A tyrosine on one of the target's helices sat amid a cluster of binder side chains at this site. The target was a helix-turn-helix DNA binding domain protein from Nocardia, and the binder was a nanobody. All structures and binding outcomes here were computed, and none was measured.

Target sequence: MIYESSRSITSSLTPEWARRSISDEEPAWELSWRPEQRFTREQARDAMELTQILSDPHSGTEGHRRAEEIAEWLGISVADAAEALYRRKLERGQS

Starting nanobody: EVQLVESGGGLVQPGRSLTLSCAASGFTDSIEFMTWYRQAPGKQRELVAFIVNLYTVYADSVKGRFTISRDNAKNSIYLQMNSLRPEDTALYYCAALARDPGRPGDYIQYWGQGTQVTVSS

Computed backbone of the complex, before any changes:
């Protein structure tokens, strides 16, 4: 589930987040898993949907199709996103 | 009790194929990533491939030769290894990255015992 406020977007499925920068410069939104890039609110919302799809074992082929649409729109690859999310979750995990 | 069990390793000649299997048990829909790693003698363990949802990621050294797949009904993954080379010789490990039920937002990496693949002429 996605939870959105004026300054943050969070998810019940993943610890990743998006937030609006305190700067008024546009694009103003940042993602926890891609800190070097800024996004519009719409891009950030779609990027959070991508992280939910990748975190949801039941998203299926429709989820895959949607993830590819988002990645294309954002100018990234789903593979790069998946790898970034994997590394971040490993840092939180213990083995 | 959580368990990952690999199988399918063996001795094969260069250019041949081998399929590894990994069965996961004791997990309750908490696994997000399933991964194959390998470790050759004297080297660090390296990621070979992982699968998250329906999406797959491969190390550059195996792209086009190896295919990871998953059967969600059996909580199992497979690694189809084609065009095997001597440098693919390693102990192959299955791993699962799962949500920690006691620490929401945190994850636990579980490991299998490994299965040996030896590619030799």
């Amino acid at each position: 589930m996605i939870y959105e406020s004026s300054r943050s977007i969070t998810s019940s499925l993943t610890p990743e987040w998006a937030r609006r920068s305190i700067s008024d410069e546009e694009p103003a939104w940042e993602l926890s898993w891609r800190p070097e890039q800024r996004f519009t609110r719409e891009q950030a919302r779609d990027a959070m949907e991508l992280t939910q799809i990748l975190s949801d074992p039941h998203s299926g082929t429709e989820g895959h199709r949607r993830a590819e649409e988002i990645a294309e729109w954002l100018g990234i690859s789903v593979a790069d996103a998946a790898e970034a999310l994997y590394r971040r979750k490993l840092e939180r995990g213990q083995s | 009790e959580v368990q990952l069990v690999e199988s399918g390793g063996g001795l094969v000649q260069p250019g041949r194929s081998l399929t590894l299997s990994c069965a996961a048990s004791g997990f309750t829909d908490s696994i997000e990533f399933m991964t194959w790693y390998r470790q050759a003698p004297g080297k660090q363990r390296e990621l070979v491939a992982f699968i998250v949802n329906l999406y797959t990621v491969y190390a550059d050294s195996v792209k086009g030769r190896f295919t990871i797949s998953r059967d969600n009904a059996k909580n199992s993954i497979y690694l189809q290894m084609n065009s095997l080379r001597p440098e693919d010789t390693a102990l192959y490990y299955c791993a699962a990255l799962a949500r920690d039920p006691g620490r929401p937002g945190d994850y636990i990496q579980y490991w299998g015992q490994g299965t040996q693949v030896t590619v030799s002429s």

Numbering ran sequentially along each chain, with no antibody scheme. The tyrosine, target Tyr86, met the nanobody's framework and all three binding loops, CDR1 to CDR3. Each round made one or more swaps in the baseline, the best nanobody so far, and was compared with it.

## Round 1: position 52

Val52 to Tyr, in CDR2, was predicted to weaken binding and was dropped. Valine had only grazed target Leu54 and Ala82, whereas tyrosine lay against target Leu54 and Pro57 and hydrogen-bonded to the former's backbone. Elsewhere, binder Gly105 and Asp106 lost their bonds to target Arg92, which may have offset that gain.

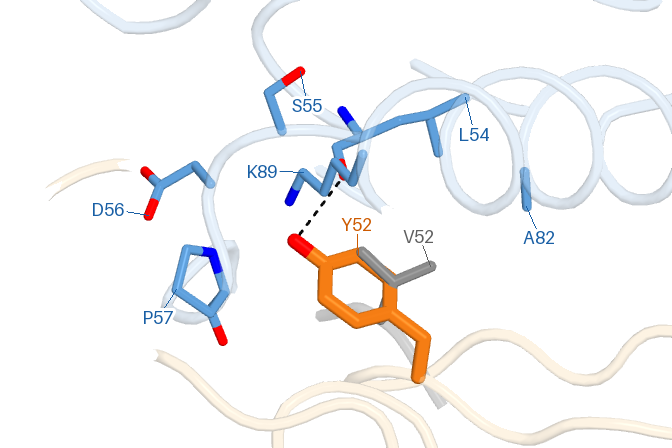
Val52 to Tyr near target Leu54 and Pro57, with the old side chain gray, the new one orange and target residues blue. Dashes in these pictures mark polar contacts in a single prediction; the text counts only contacts that most of the models share.

## Round 2: positions 32, 50 and 107

Glu32 to Asn, Phe50 to Met and Tyr107 to Leu were together predicted to weaken binding greatly, and were discarded. The original residues had supplied a salt bridge to target Lys89 and aromatic packing around target Tyr86 and Pro15. The variant could not be placed reliably, so its contacts were unknown.

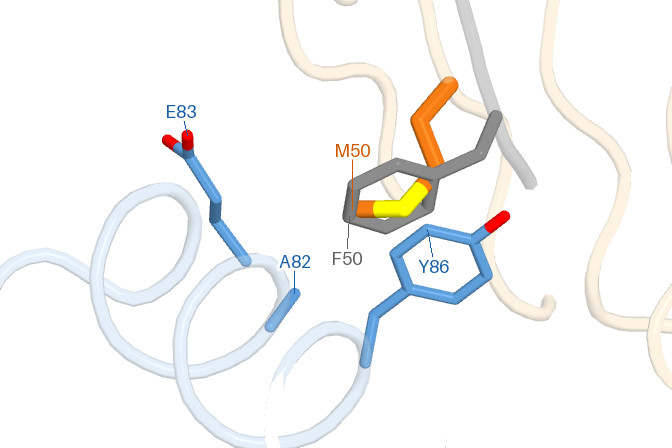
Phe50 to Met, with target Ala82, Glu83 and Tyr86.

## Round 3: positions 52, 55 and 106

Combining Val52 to Tyr, Tyr55 to Phe and Asp106 to Glu was predicted to strengthen binding, and gave a new baseline. Binder Tyr52 hydrogen-bonded to the target backbone at Leu54 and Asp56, and the less polar Phe55 added target Ala67 to its packing. Binder Glu106 gave up the salt bridge to target Arg92. Since Tyr52 alone had fared worse, its effect apparently depended on the accompanying swaps.

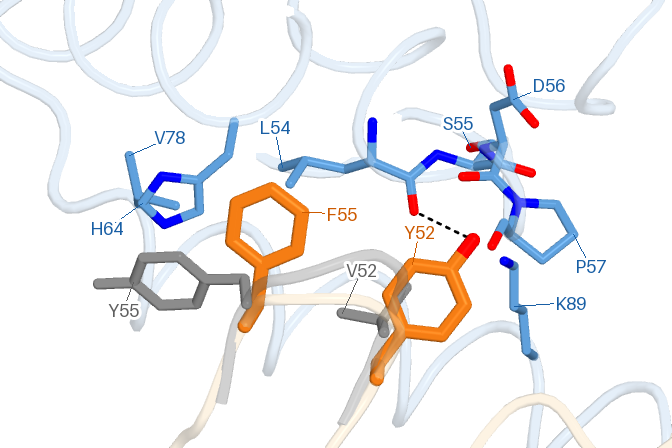
Tyr55 to Phe and Val52 to Tyr, with target Leu54, Pro57, His64 and Val78.

## Round 4: position 105

In CDR3, Gly105 to Phe was predicted to strengthen binding and joined the baseline. Glycine had made no lasting contact, but the ring rested on target Leu13, Thr14 and Pro15. Covering this loop's nonpolar surface probably explained the gain, which came although binder Glu32 lost its salt bridge to target Lys89.

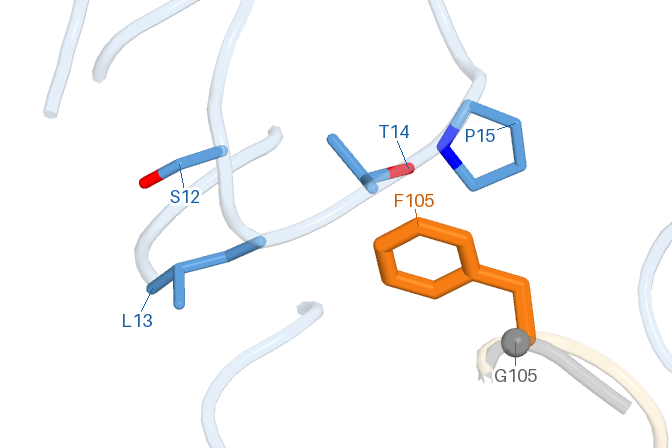
Gly105 to Phe beside target Leu13, Thr14 and Pro15.

## Round 5: positions 33, 52 and 53

Phe33 to Trp, Tyr52 to Gln and Asn53 to Phe were predicted to weaken binding sharply, so the baseline stood. Tryptophan kept the same partners, but glutamine lost the packing on target Leu54 and Pro57. Binder Phe53 touched target Gly60 and lacked asparagine's hydrogen bonds to target Asp56 and Ser59. The CDR2 swaps therefore seemed the likelier cause.

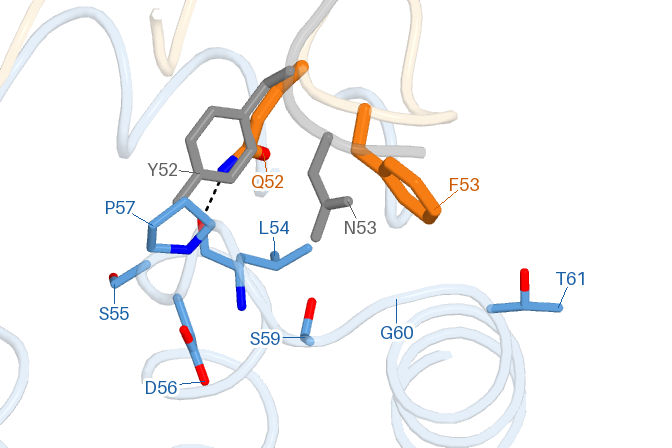
Tyr52 to Gln and Asn53 to Phe, with target Leu54, Pro57, Ser59 and Gly60.

## Round 6: positions 52, 57 and 107

As a set, Tyr52 to Arg, Val57 to Phe and Tyr107 to Gln were predicted to weaken binding and were left behind. Arginine still bonded to the target backbone but lost the ring's packing on target Leu54 and Pro57. The other new residues kept their predecessors' partners, though either could have contributed.

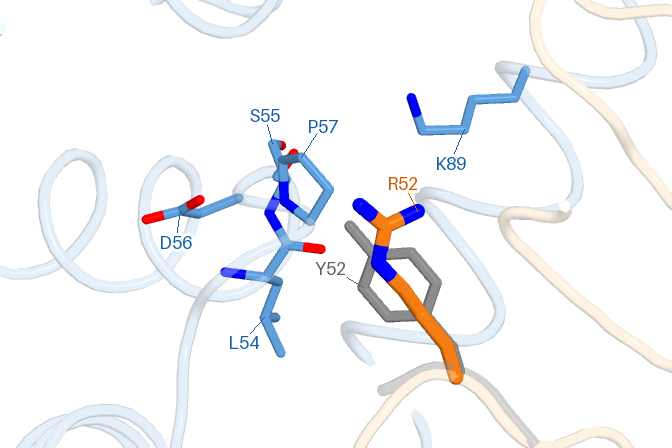
Tyr52 to Arg near target Leu54, Ser55 and Pro57.

## Round 7: position 33

Phe33 to Tyr, in CDR1, was predicted to strengthen binding and was carried forward. The ring stayed against target Tyr86 and Lys89 and gained a hydrogen bond to that lysine. The hydroxyl probably helped by adding a polar contact at no cost in packing.

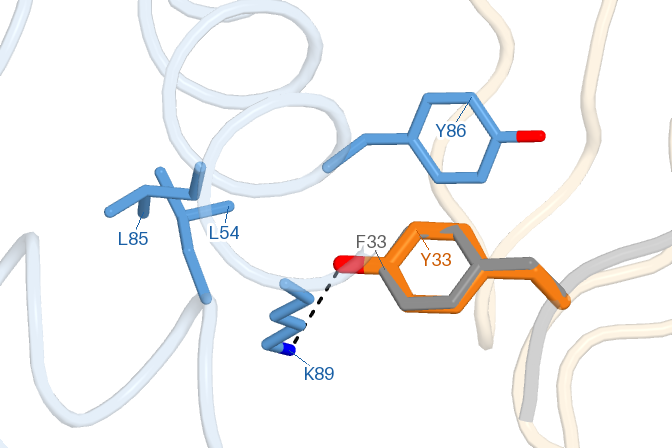
Phe33 to Tyr beside target Tyr86 and Lys89.

## Round 8: position 52

Reverting Tyr52 to Val was predicted to weaken binding, so tyrosine stayed. The short valine scarcely reached target Leu54, losing the backbone hydrogen bonds and the contact with target Pro57. In this baseline, unlike the starting design, the larger residue was favored.

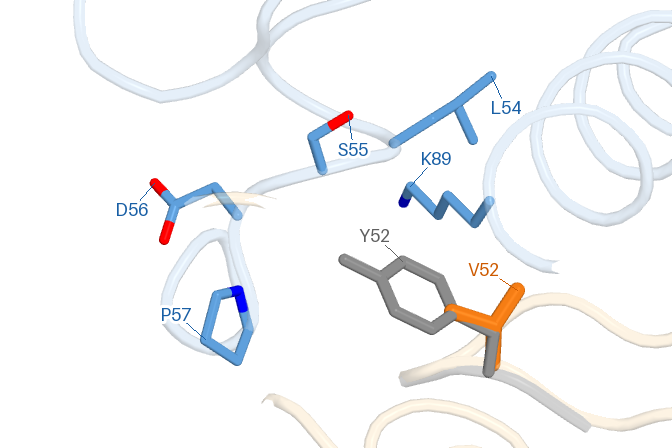
Tyr52 to Val, with target Leu54 through Pro57.

## Round 9: positions 53, 54 and 55

Asn53 to Met, Leu54 to His and Phe55 to Ser were predicted to weaken binding severely, and none was kept. Methionine lost the hydrogen bonds to target Asp56 and Ser59, and histidine retained only target His64. Serine largely vacated the patch around target Ala67 and Val78. These losses could not be weighed separately.

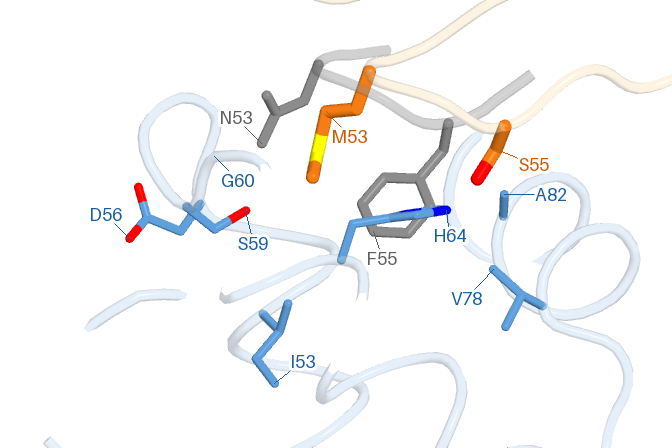
Asn53 to Met and Phe55 to Ser, with target Asp56, Ser59, His64 and Val78.

## Round 10: position 53

On its own, Asn53 to Leu was predicted to weaken binding greatly and was rejected. Leucine, similar in size, still touched target Pro57 but could not hydrogen-bond to target Ser59 or the Asp56 backbone. Neighboring binder Tyr52 also lost its hold on that loop. This suggested that asparagine's polar amide mattered more than its bulk.

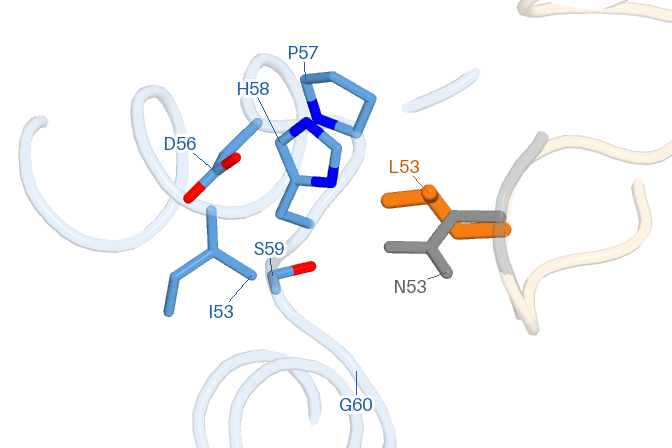
Asn53 to Leu near target Asp56, Pro57 and Ser59.

## Round 11: positions 53, 55 and 106

Asn53 to Thr, Phe55 to Arg and Glu106 to Tyr were predicted to weaken binding, leaving the baseline unchanged. Threonine lost asparagine's hydrogen bonds, while arginine traded packing on target Ala67 and Val78 for a bond to target Ser59. That bond and the new tyrosine's contact with target Arg92 apparently did not compensate.

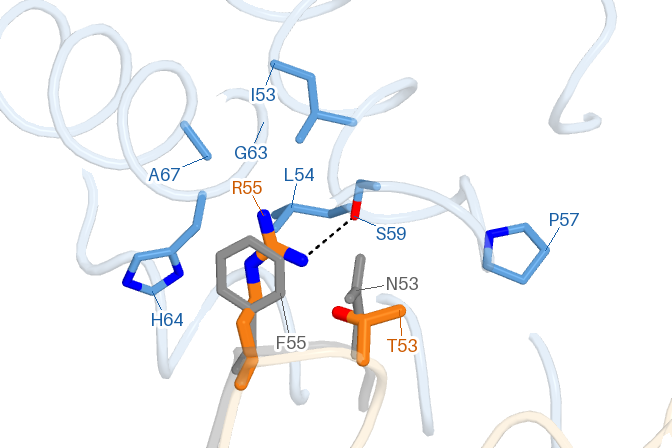
Phe55 to Arg and Asn53 to Thr, with target Pro57, Ser59, His64 and Ala67.

## Round 12: position 106

Glu106 to Gly left predicted binding about the same and was not adopted. Glutamate had only brushed target Arg92, and glycine made no consistent contact, so this side chain seemed dispensable. Binder Phe105 also lost a backbone hydrogen bond to target Arg92, without evident cost.

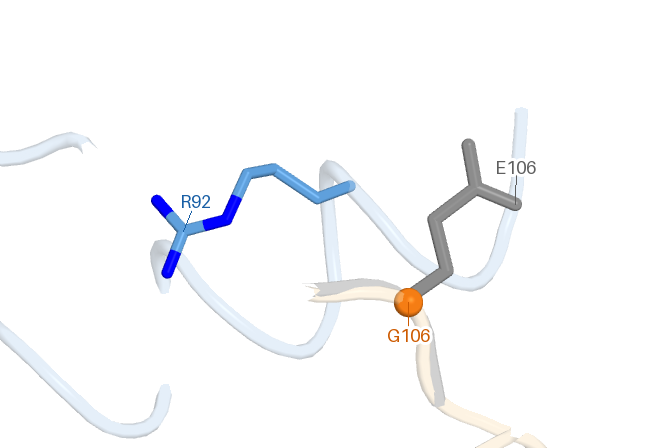
Glu106 to Gly, with target Arg92.

## Round 13: positions 33, 52 and 107

Together, Tyr33 to Phe, Tyr52 to Val and Tyr107 to Glu were predicted to weaken binding by a wide margin and were dropped. The reversions removed hydrogen bonds to target Lys89 and to the target backbone from Leu54 to Asp56. Binder Glu107 formed a salt bridge with that lysine, which did not rescue the combination.

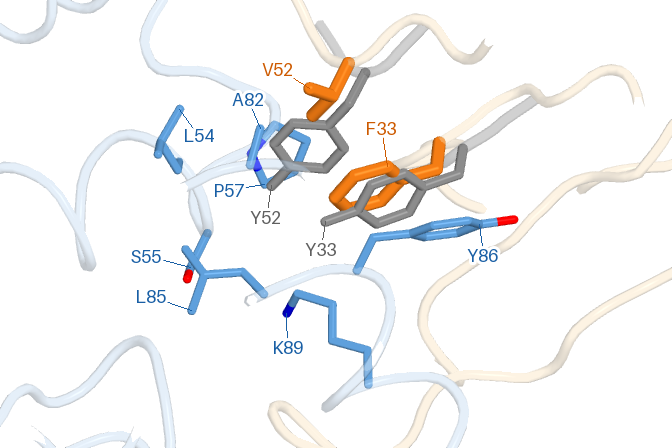
Tyr33 to Phe and Tyr52 to Val, with target Leu54, Pro57, Tyr86 and Lys89.

## Round 14: positions 33, 52 and 106

Tyr33 to Phe and Tyr52 to Val, now with Glu106 to Gly, were again predicted to weaken binding greatly and were discarded. The same hydrogen bonds disappeared. Because the glycine swap alone had been neutral, the reversions probably accounted for the decline.

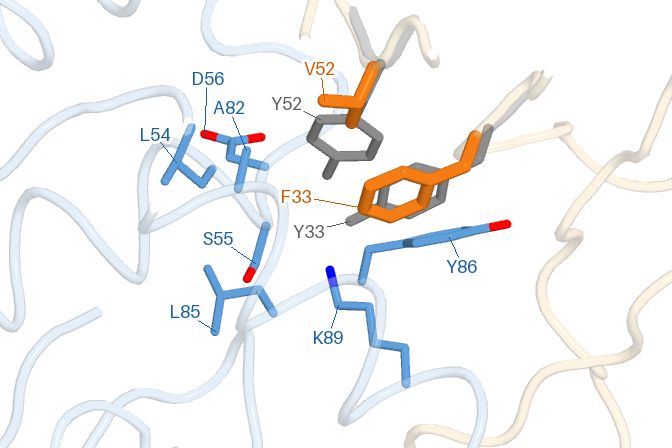
Tyr33 to Phe and Tyr52 to Val, with target Leu54, Asp56, Tyr86 and Lys89.

## Round 15: positions 53, 55 and 107

The combination of Asn53 to Met, Phe55 to Gln and Tyr107 to Ser was predicted to weaken binding steeply, and the baseline held. Methionine lacked asparagine's bonds to the target loop, and glutamine lost target Leu54 and Ala67. Neither Ser107 nor Tyr33 of the binder held target Lys89 any longer, so the cause may have been shared.

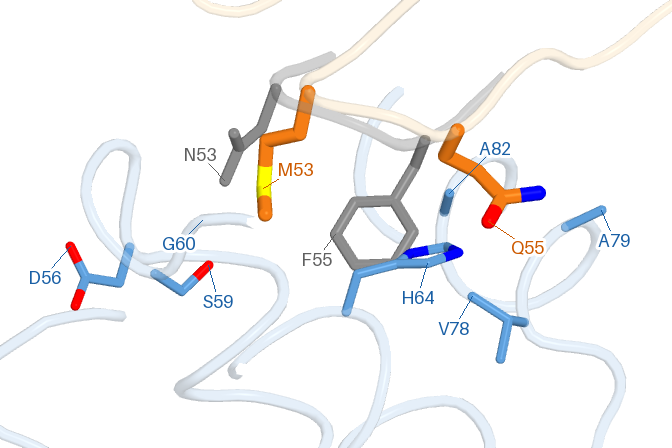
Phe55 to Gln and Asn53 to Met, with target Asp56, Ser59, His64 and Val78.

## Round 16: position 32

Glu32 to Met, in CDR1, was predicted to weaken binding and was set aside. Both side chains lay against target Pro57. Binder Phe105 lost its backbone bond to target Arg92, but that had been tolerated in round 12, so the contacts left this result unexplained.

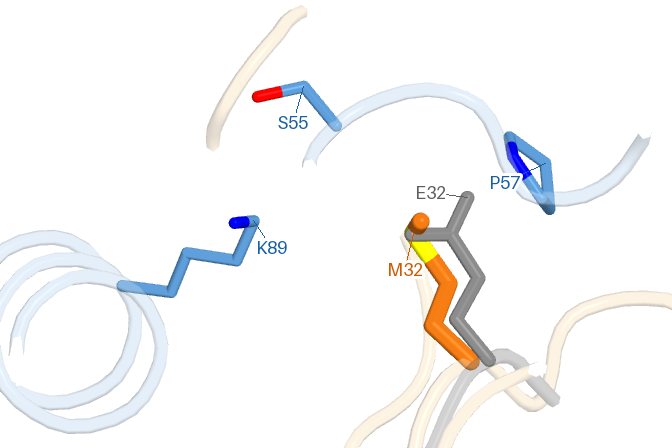
Glu32 to Met near target Ser55, Pro57 and Lys89.

## Round 17: position 57

Changing Val57 to Leu in CDR2 was predicted to weaken binding, and valine remained. Each touched target Ala79 and Glu83, while binder Leu47 shifted from target Glu83 to Tyr86. The longer side chain may have fitted the helix less well, but the contacts gave no clear reason.

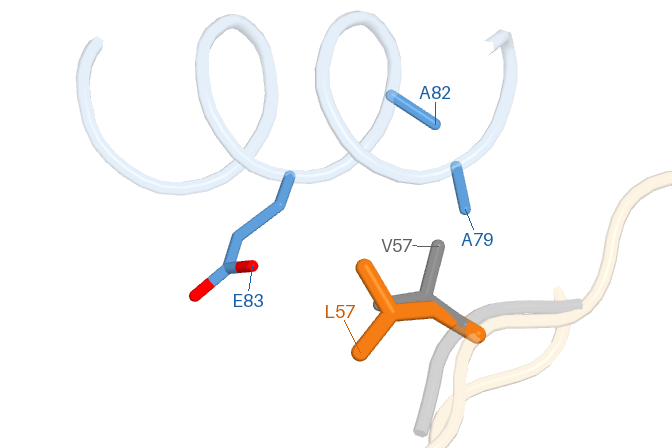
Val57 to Leu beside target Ala79, Ala82 and Glu83.

## Round 18: position 32

Glu32 to Ile was predicted to weaken binding drastically and was not kept. Glutamate had rested on target Pro57, but the variant yielded no trustworthy arrangement to compare. With the methionine result, this hinted that a nonpolar residue was poorly suited here, near the positive charge of target Lys89.

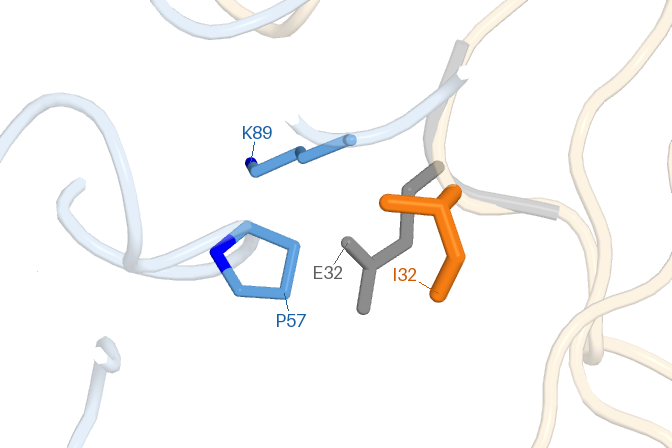
Glu32 to Ile laid onto the earlier design's pose, with target Pro57 and Lys89.

## Round 19: position 52

With Tyr52 to Phe, predicted binding was essentially unchanged, and the baseline kept tyrosine. Phenylalanine lost the backbone hydrogen bonds but packed along target Leu54 through Pro57. The aromatic ring thus appeared to matter more than its hydroxyl.

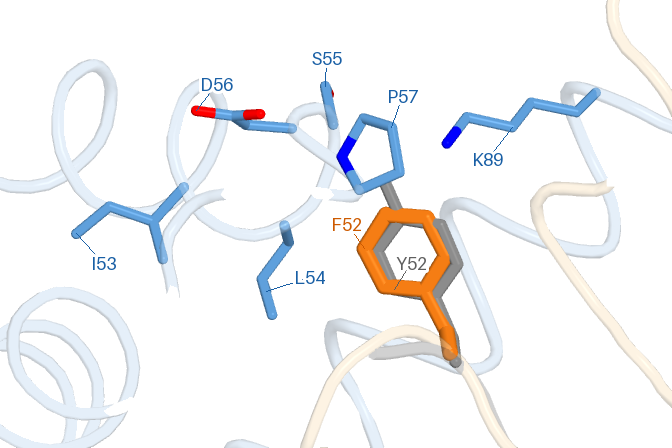
Tyr52 to Phe, with target Ile53 through Pro57.

## The resulting design

The best design overall was the baseline set in round 7, predicted to bind far more strongly than the start and modelled with a confident interface. It carried Phe33 to Tyr, Val52 to Tyr, Tyr55 to Phe, Gly105 to Phe and Asp106 to Glu.

Final nanobody: EVQLVESGGGLVQPGRSLTLSCAASGFTDSIEYMTWYRQAPGKQRELVAFIYNLFTVYADSVKGRFTISRDNAKNSIYLQMNSLRPEDTALYYCAALARDPGRPFEYIQYWGQGTQVTVSS

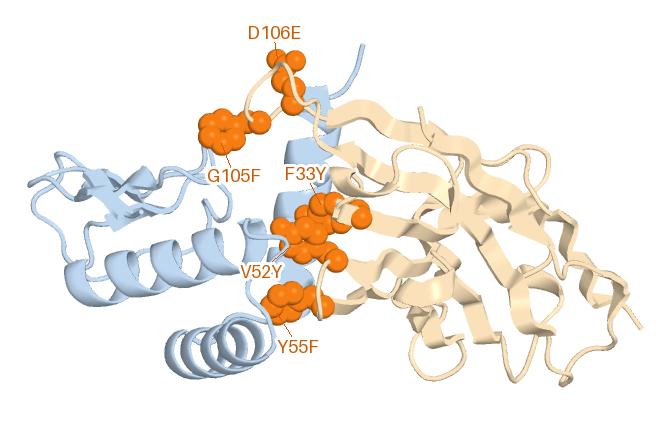
The whole final complex, with the target pale blue, the binder pale orange and side chains that differ from the start as orange spheres.

## What the predictions favored

Along the target stretch from Leu54 to Ser59, the predictions favored an aromatic ring at binder position 52, once the other improvements were present, and a hydrogen-bonding asparagine at 53. Every variant lacking that asparagine fared worse. Binder Leu54 and Phe55 supplied nonpolar packing around target His64, though neither was tested alone.

Tyrosine was preferred at binder position 33, where it bonded to target Lys89, and phenylalanine at 105, where it covered target Leu13 to Pro15. Binder Thr35 and Tyr37 hydrogen-bonded to target Tyr86 while binder Phe50 and Leu97 packed against it, but their individual worth was not established.

Binder position 106 tolerated losing its side chain. The swaps to avoid in this nanobody were nonpolar replacements for Glu32 or Asn53, a non-aromatic residue at 52, a larger one at 57 and, on the evidence of combined swaps only, polar replacements for Phe55.